# Side-chain swaps in a nanobody against a DUF2218 protein

The target was a DUF2218 domain-containing protein from Gammaproteobacteria.

Target sequence: MKYAITYIETEKASKYLSVLCRHFSRKVAATWNEAHGEINFPVGRCMMIVNDNELLIECRSKDEEQLEKQQTIIDSHLHLFSRREPIEAVWQYSTQPARVVTN

Starting nanobody, numbered sequentially along the chain: EVQLQASGGGFVQPGGSLRLSCAASGSTFSDDIMGWFRQAPGKEREFVSAIDGDGGDDSYYADSVKGRFTISRDNSKNTVYLQMNSLRAEDTATYYCAPIPFFGPINSYDYWGQGTQVTVSS

The predicted pose of the binder on its target:
Amino acid sequence: MKYAITYIETEKASKYLSVLCRHFSRKVAATWNEAHGEINFPVGRCMMIVNDNELLIECRSKDEEQLEKQQTIIDSHLHLFSRREPIEAVWQYSTQPARVVTN
Amino acid sequence: EVQLQASGGGFVQPGGSLRLSCAASGSTFSDDIMGWFRQAPGKEREFVSAIDGDGGDDSYYADSVKGRFTISRDNSKNTVYLQMNSLRAEDTATYYCAPIPFFGPINSYDYWGQGTQVTVSS
Repeated sequence: MKYAITYIETEKASKYLSVLCRHFSRKVAATWNEAHGEINFPVGRCMMIVNDNELLIECRSKDEEQLEKQQTIIDSHLHLFSRREPIEAVWQYSTQPARVVTN
Repeated sequence: EVQLQASGGGFVQPGGSLRLSCAASGSTFSDDIMGWFRQAPGKEREFVSAIDGDGGDDSYYADSVKGRFTISRDNSKNTVYLQMNSLRAEDTATYYCAPIPFFGPINSYDYWGQGTQVTVSS
């Protein structure tokens, strides 16, 4: 498994989680509330956690190619939804999940 | 699948106005984020505007049209509108509507249809 993880600081963390999950739930299985979200793309699983003003996004895929596809989907849609607020998603790559998500 | 018909284009003088319509059929319109895109001859297709579905009330605009164009929707008619004011020659293009794609970049080609021509010329 390959992981890409980003932490985004924003007062709209819960809004972005909800907008993303709602949008994708039209085509793929997604479950969410104001603090946790999961989207099951064909190319992998995206999990989100809101903690205060922090949005954690973890993409998990079988390989690097599928991981890049998932990241591109998330980045482009997040950029659209946050157009009035400059958001800089910096992705960190790992073969291990984020500790917060695994619990 | 999704059937989208953009209309309302035409020939207009600089400074004029047009209102584009995009009617959807065969899809669940009210939850989709709907977008307007345009393509001038010899140029790549570009984002113009988008509007949230139910549960959202945000609208989004490209910098080149901000303040001049207004997007809106009428979910009872499964229709999205683009009110275009203060039109300029550089707004000349074929205008397309599409839902924001699920599995690719926001300007993916899969749902474009024929579009509607807007020509701004003196």

All structures and binding outcomes described here were computed, and none was measured.

## D32N/D58R/P101R/F102L

The starting nanobody, which served as the current lead, could not be placed reliably on the target, so its residues had no known partners. It was altered by D32N in CDR1, D58R in CDR2 and P101R/F102L in CDR3. Its predicted grip was thereby loosened. The swaps made the loops more positive, but with the variant also unplaced, no contact could explain the loss.

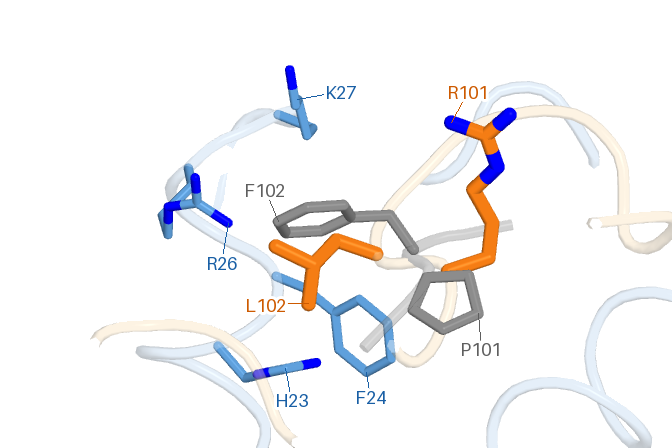
P101R and F102L near target H23, F24, R26 and K27, with old side chains in gray, new ones in orange and target residues in blue. In every panel, a dashed line is a polar contact in that particular model; a bond that most other predictions lack is treated as absent in the text.

## I100M/F103A

Two hydrophobic CDR3 residues, neither with an established contact, were swapped next. According to the structural model, I100M/F103A decreased binding. One side chain became more flexible and the other lost its ring, and the binding position remained uncertain.

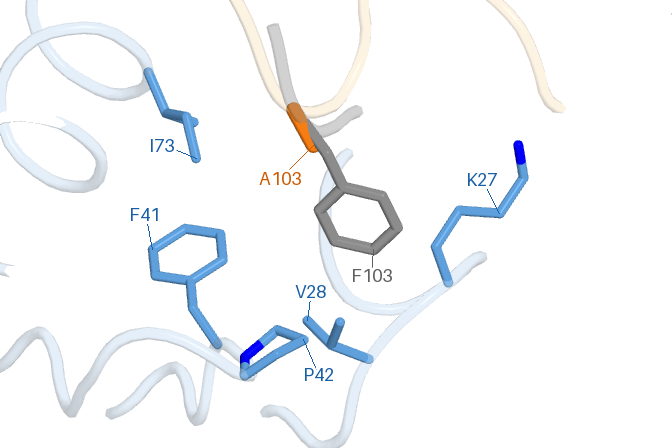
F103A with target K27, V28, F41, P42 and I73.

## D32W/D54I

This variant replaced aspartates of unknown role in CDR1 and CDR2 with hydrophobic residues. It was predicted to bind about as strongly as the current lead. The added nonpolar surface produced no dependable interface.

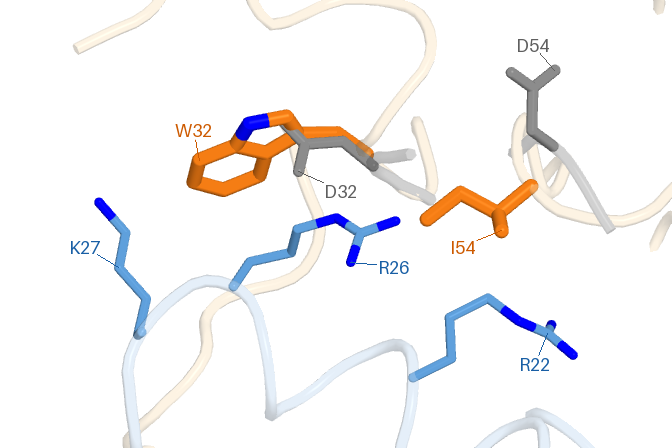
D32W and D54I beside target R22, R26 and K27.

## D54G/P101L/F102W/F103L

The binder was altered by D54G in CDR2 and P101L/F102W/F103L in CDR3, all at positions without assigned partners. Its modelled grip was loosened. Losing a proline and gaining a glycine may have made the loops floppier, but there was no trustworthy complex in which to check this.

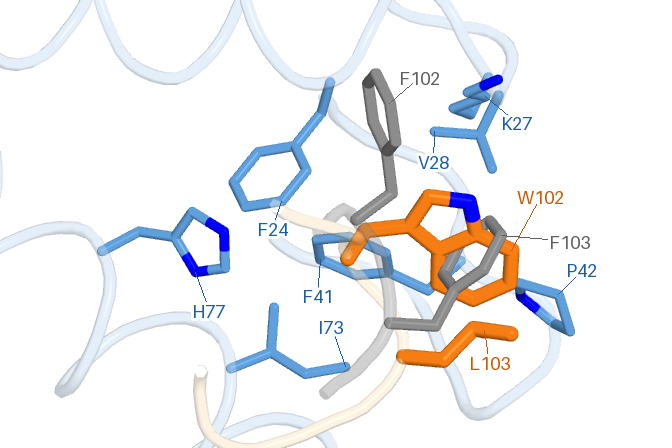
F102W and F103L among target F24, K27, V28, F41, P42, I73 and H77.

## I33P/F102Y

Neither I33 in CDR1 nor F102 in CDR3 had a defined contact. According to the model, constraining the backbone with I33P and adding a hydroxyl with F102Y left binding essentially unaffected. The nanobody still had no settled position.

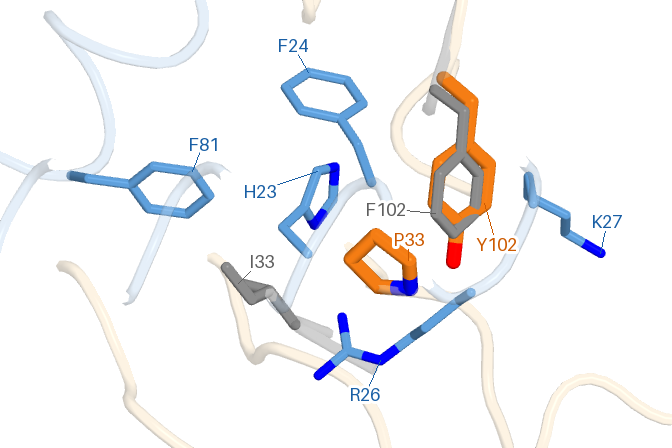
I33P and F102Y with target H23, F24, R26, K27 and F81.

## I33L/D54E

These conservative swaps reshaped an aliphatic side chain in CDR1 and lengthened an acid in CDR2, both without known partners. The variant was expected to bind much like the current lead, and its placement was again unresolved.

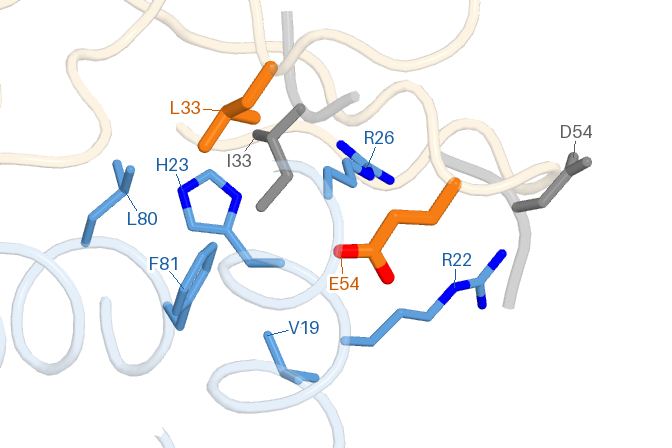
I33L and D54E near target V19, R22, H23, R26, L80 and F81.

## D54W/P105I

D54W put a large ring into CDR2, and P105I removed a proline from CDR3. What the old residues touched was unknown. The computed grip was loosened, and no reliable contacts emerged to show why.

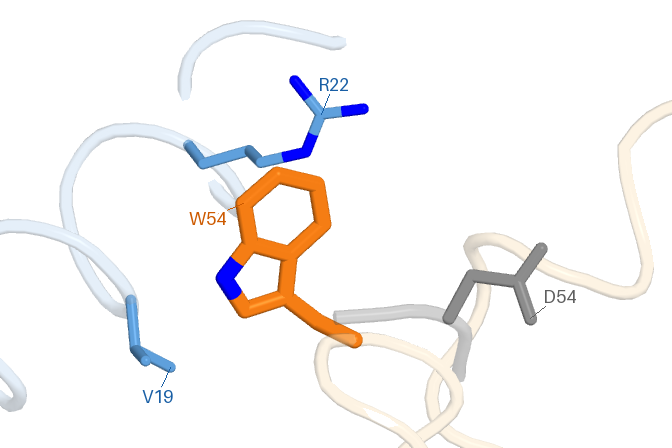
D54W beside target V19 and R22, with the old binder laid onto the new pose.

## I33R/D58A

Again at positions with no assigned contacts, I33R added a positive charge to CDR1 and D58A removed a negative one from CDR2. According to the model, the pair decreased binding. The variant could not be placed with confidence, although it shared a shift toward positive charge with D32N/D58R/P101R/F102L.

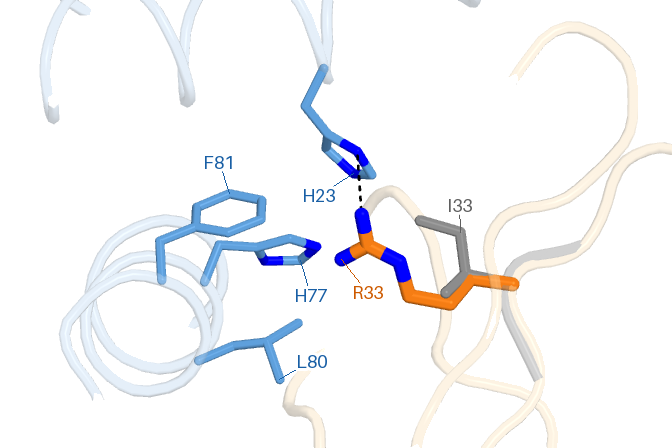
I33R with target H23, H77, L80 and F81, the old binder being laid onto the new pose.

## D31Y/D58P

Aspartates with no established partners gave way to tyrosine in CDR1 and proline in CDR2. The variant was predicted to bind about as strongly as the current lead and still lacked a clear binding position. The starting sequence stayed in place.

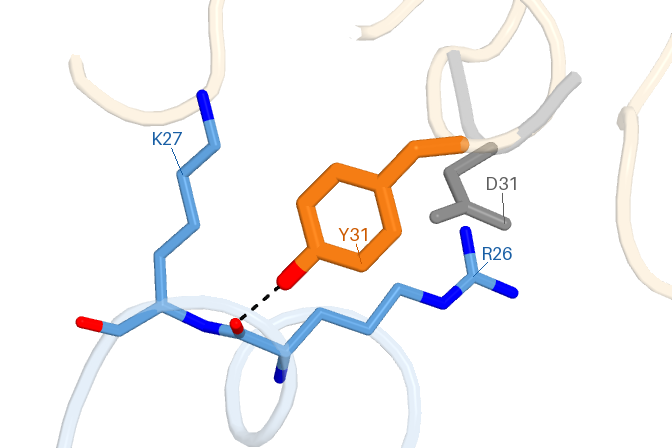
D31Y near target R26 and K27, with the old binder laid onto the new pose.

## I33F/G104I

The binder was altered by I33F in CDR1 and G104I in CDR3, where neither old residue had a known contact. Its predicted grip was thereby greatly tightened, and the variant became the current lead.

A well-defined complex now appeared. Binder F33 packed against target V19, H23 and F81, all in helices, while I104 only grazed target I73 and H77. A flat ring plausibly suited that partly aromatic patch, and replacing glycine with a branched residue may have stiffened CDR3. The contributions could not be separated.

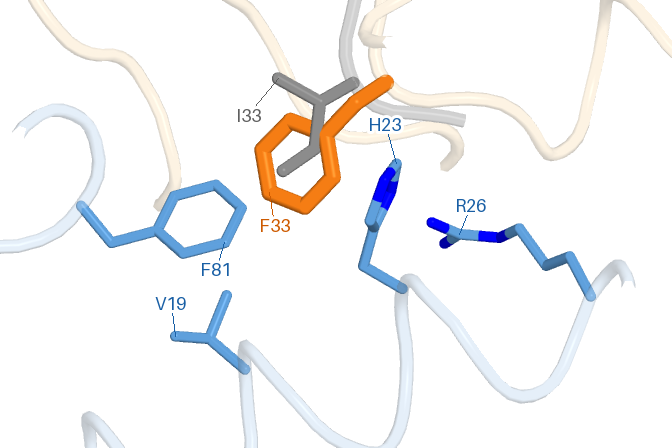
I33F against target V19, H23, R26 and F81.

## F102Y/P105L

In the lead's CDR3, F102 packed against target H23, F24, R26 and K27, and P105 rested on target T72. According to the model, F102Y/P105L sharply decreased binding.

Neither new residue held a steady contact, and the nanobody shifted. Binder D32 gained hydrogen bonds to target H23 and H77, and F33 reached target L80. However, the salt bridges from binder D52 to target R22 and from D58 to K15 were lost, as was a backbone hydrogen bond from binder D31 to target R26. The proline may have been holding CDR3 in shape, though it was not changed alone.

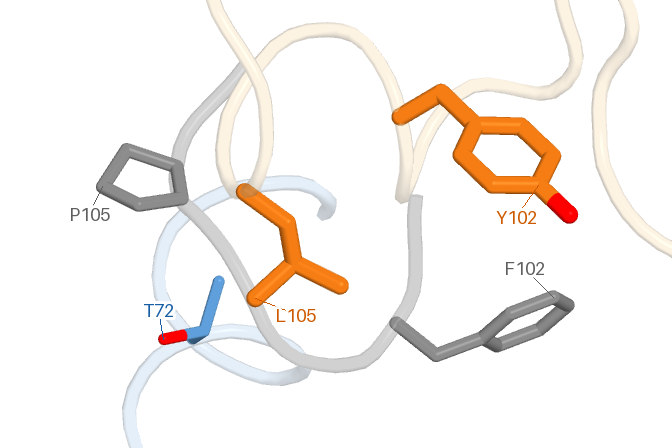
F102Y and P105L with target T72, the old binder being laid onto the new pose.

## F33I/D58E/P105F/I106V

In the lead, F33 lay on target V19, H23 and F81, D58 paired with target K15, and P105 touched target T72. Binder I106 packed on target S76 and H77, with a backbone hydrogen bond to S76. The F33I/D58E/P105F/I106V variant was predicted to bind far less strongly than the current lead.

No dependable complex remained. Removing the F33 ring and the proline were both plausible causes, but no single swap could be blamed.

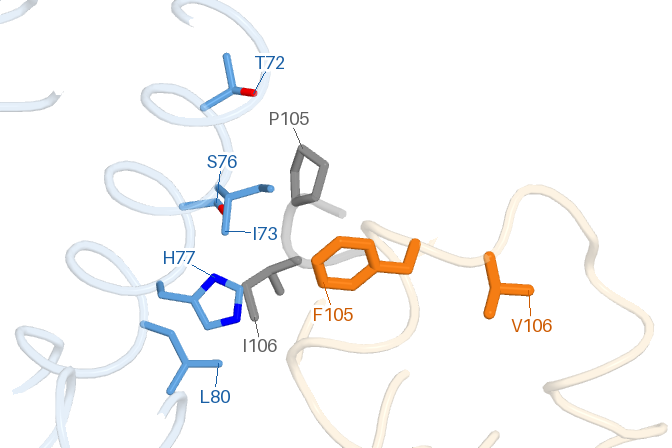
P105F and I106V near target T72, I73, S76, H77 and L80, with the variant laid onto the earlier design's pose.

## D54E/F102Y

D54 in CDR2 had no steady partner, while F102 lay against target H23, F24, R26 and K27. The binder was altered by D54E/F102Y. Its modelled grip was tightened, and both swaps were carried into the new lead.

E54 just reached target R26, perhaps because the longer acid could approach that positive side chain. Y102 kept the packing on H23, R26 and K27 but not F24, and binder P105 gained contact with target I73. Tyrosine was evidently acceptable here, which pointed to P105L as the likelier problem in F102Y/P105L.

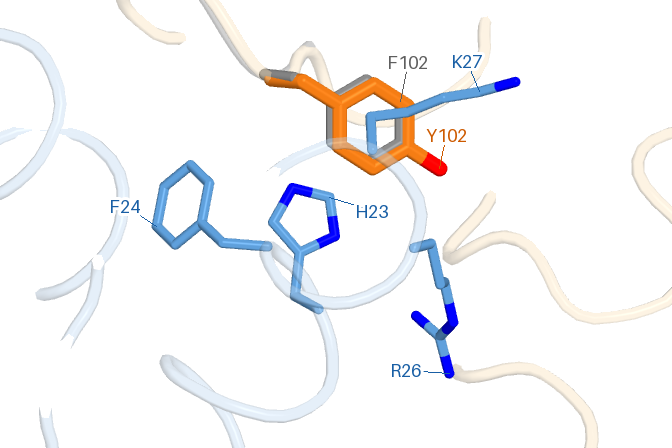
F102Y beside target H23, F24, R26 and K27.

## G55D/I104G

G55 in CDR2 made no steady contact, and I104 in CDR3 only brushed target I73 and H77. According to the model, G55D/I104G greatly decreased binding.

D55 found no partner, and G104 lightly touched target I73, S76 and H77. Elsewhere, binder P105 lost its packing on I73, and S59 lost a backbone hydrogen bond to target R84. The isoleucine may have mattered more for loop shape than for direct contact, although G55D could also have contributed.

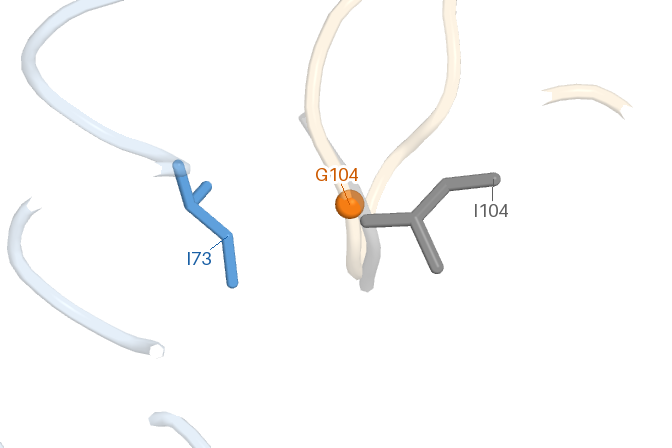
I104G next to target I73.

## G55D/D58E

This variant combined the swap at the uncontacted G55 with a longer acid at D58, which formed salt bridges with target K15 and R84 in the current lead. It was predicted to bind less strongly than that lead.

E58 kept only the K15 bridge, and D55 again had no partner. The S59 backbone bond to target R84 vanished in both G55D variants, suggesting that this part of CDR2 benefited from glycine's freedom. The larger predicted loss with I104G hinted at a separate role for I104.

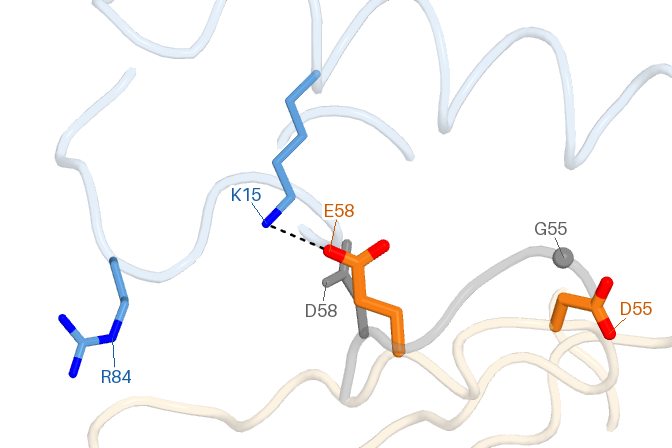
G55D and D58E with target K15 and R84.

## F33M/G53A/Y102H/I104K

In the lead, F33 packed on target H23 and F81, and Y102 on target H23, R26 and K27. Binder G53 grazed target R26, and I104 grazed I73 and H77. The binder was altered by F33M/G53A/Y102H/I104K, and its computed grip was loosened.

M33 retained only F81. H102 hydrogen-bonded to the backbone of target H23 and still packed on H23 and K27, but left R26. A53 and K104 kept the light contacts of their predecessors, while binder D52 lost its salt bridge to R26. Reduced contact around target H23 and R26 probably outweighed the new hydrogen bond.

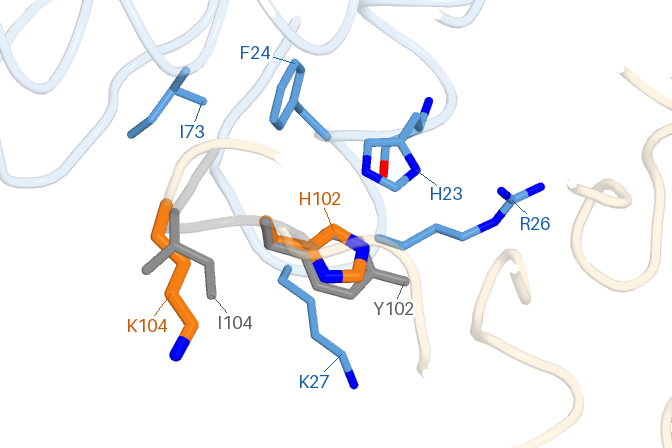
Y102H and I104K among target H23, F24, R26, K27 and I73.

## G56D/F103Y

G56 in CDR2 lightly touched target R22, and F103 in CDR3 packed against target K27 and the loop residues V28 and P42. According to the model, G56D/F103Y sharply decreased binding.

The nanobody could no longer be placed reliably. An acid near R22 might have seemed complementary, but the loop may have needed a backbone conformation that glycine adopts most easily. This variant alone could not distinguish the effects of its swaps.

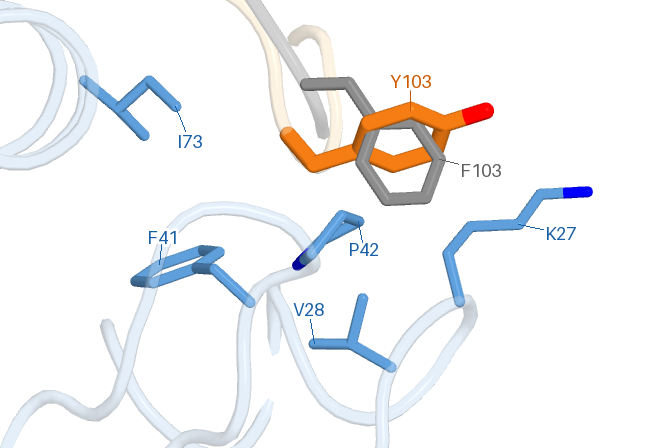
F103Y with target K27, V28, F41, P42 and I73.

## D52E/G53L/D58E/F103Y

In CDR2, D52 formed salt bridges with target R22 and R26, G53 grazed R26, and D58 paired with target K15 and R84. In CDR3, F103 lay on target K27, V28 and P42. The D52E/G53L/D58E/F103Y variant was predicted to bind more strongly than the current lead and replaced it.

Y103 kept the ring's packing and added a hydrogen bond to the backbone of target K27. E58 preserved its salt bridges, whereas E52 only brushed R22 and L53 had no steady partner. In CDR1, S30 gained a backbone hydrogen bond to target R26, and D32 both packed on and hydrogen-bonded to target H23. These gains may have offset the lost D52 bridges, though no swap could take sole credit. The presence of Y103 and E58 here made G56D and G55D the likelier causes of the earlier losses.

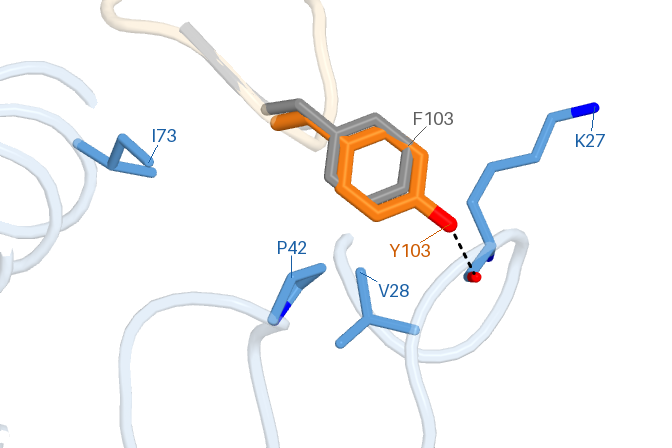
F103Y against target K27, V28, P42 and I73.

## The resulting design and what the target favored

The best design overall carried I33F/D52E/G53L/D54E/D58E/F102Y/F103Y/G104I. It had a well-defined modelled interface and was predicted to bind far more strongly than the starting nanobody.

Final sequence: EVQLQASGGGFVQPGGSLRLSCAASGSTFSDDFMGWFRQAPGKEREFVSAIELEGGDESYYADSVKGRFTISRDNSKNTVYLQMNSLRAEDTATYYCAPIPYYIPINSYDYWGQGTQVTVSS

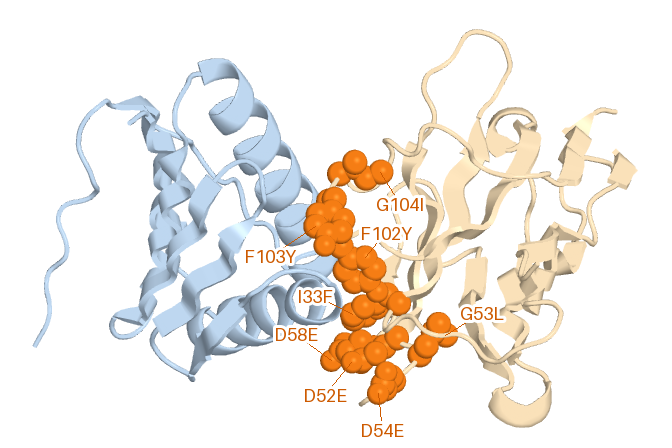
The whole final complex, with the target in pale blue, the binder in pale orange and side chains that differ from the start as orange spheres.

The predictions favored aromatic and hydrophobic side chains on the target's helices. Binder F33 packed on target F81, and I100 on H23 and L80. Framework F47 and Y60 covered target L80 and R83, with Y60 also reaching F81. Binder Y102 lay along target H23, R26 and K27, while Y103 combined packing on K27, V28 and P42 with a hydrogen bond to the target backbone.

Around this core, they favored acids facing the target's basic residues, with E54 bridging to R26 and E58 to K15 and R84. Binder D32 hydrogen-bonded to target H23. Backbone hydrogen bonds tied binder S30 to target R26, S59 to R84, P101 to H23 and H77, and I106 to S76.

Loop shape appeared to matter as well. The models favored keeping isoleucine at binder position 104, proline at 105 against target T72 and I73, and glycine at 55 and 56. On the evidence of combined swaps, the changes to avoid were aspartate in place of those glycines, loss of the ring at 33, and replacement of I104 or P105.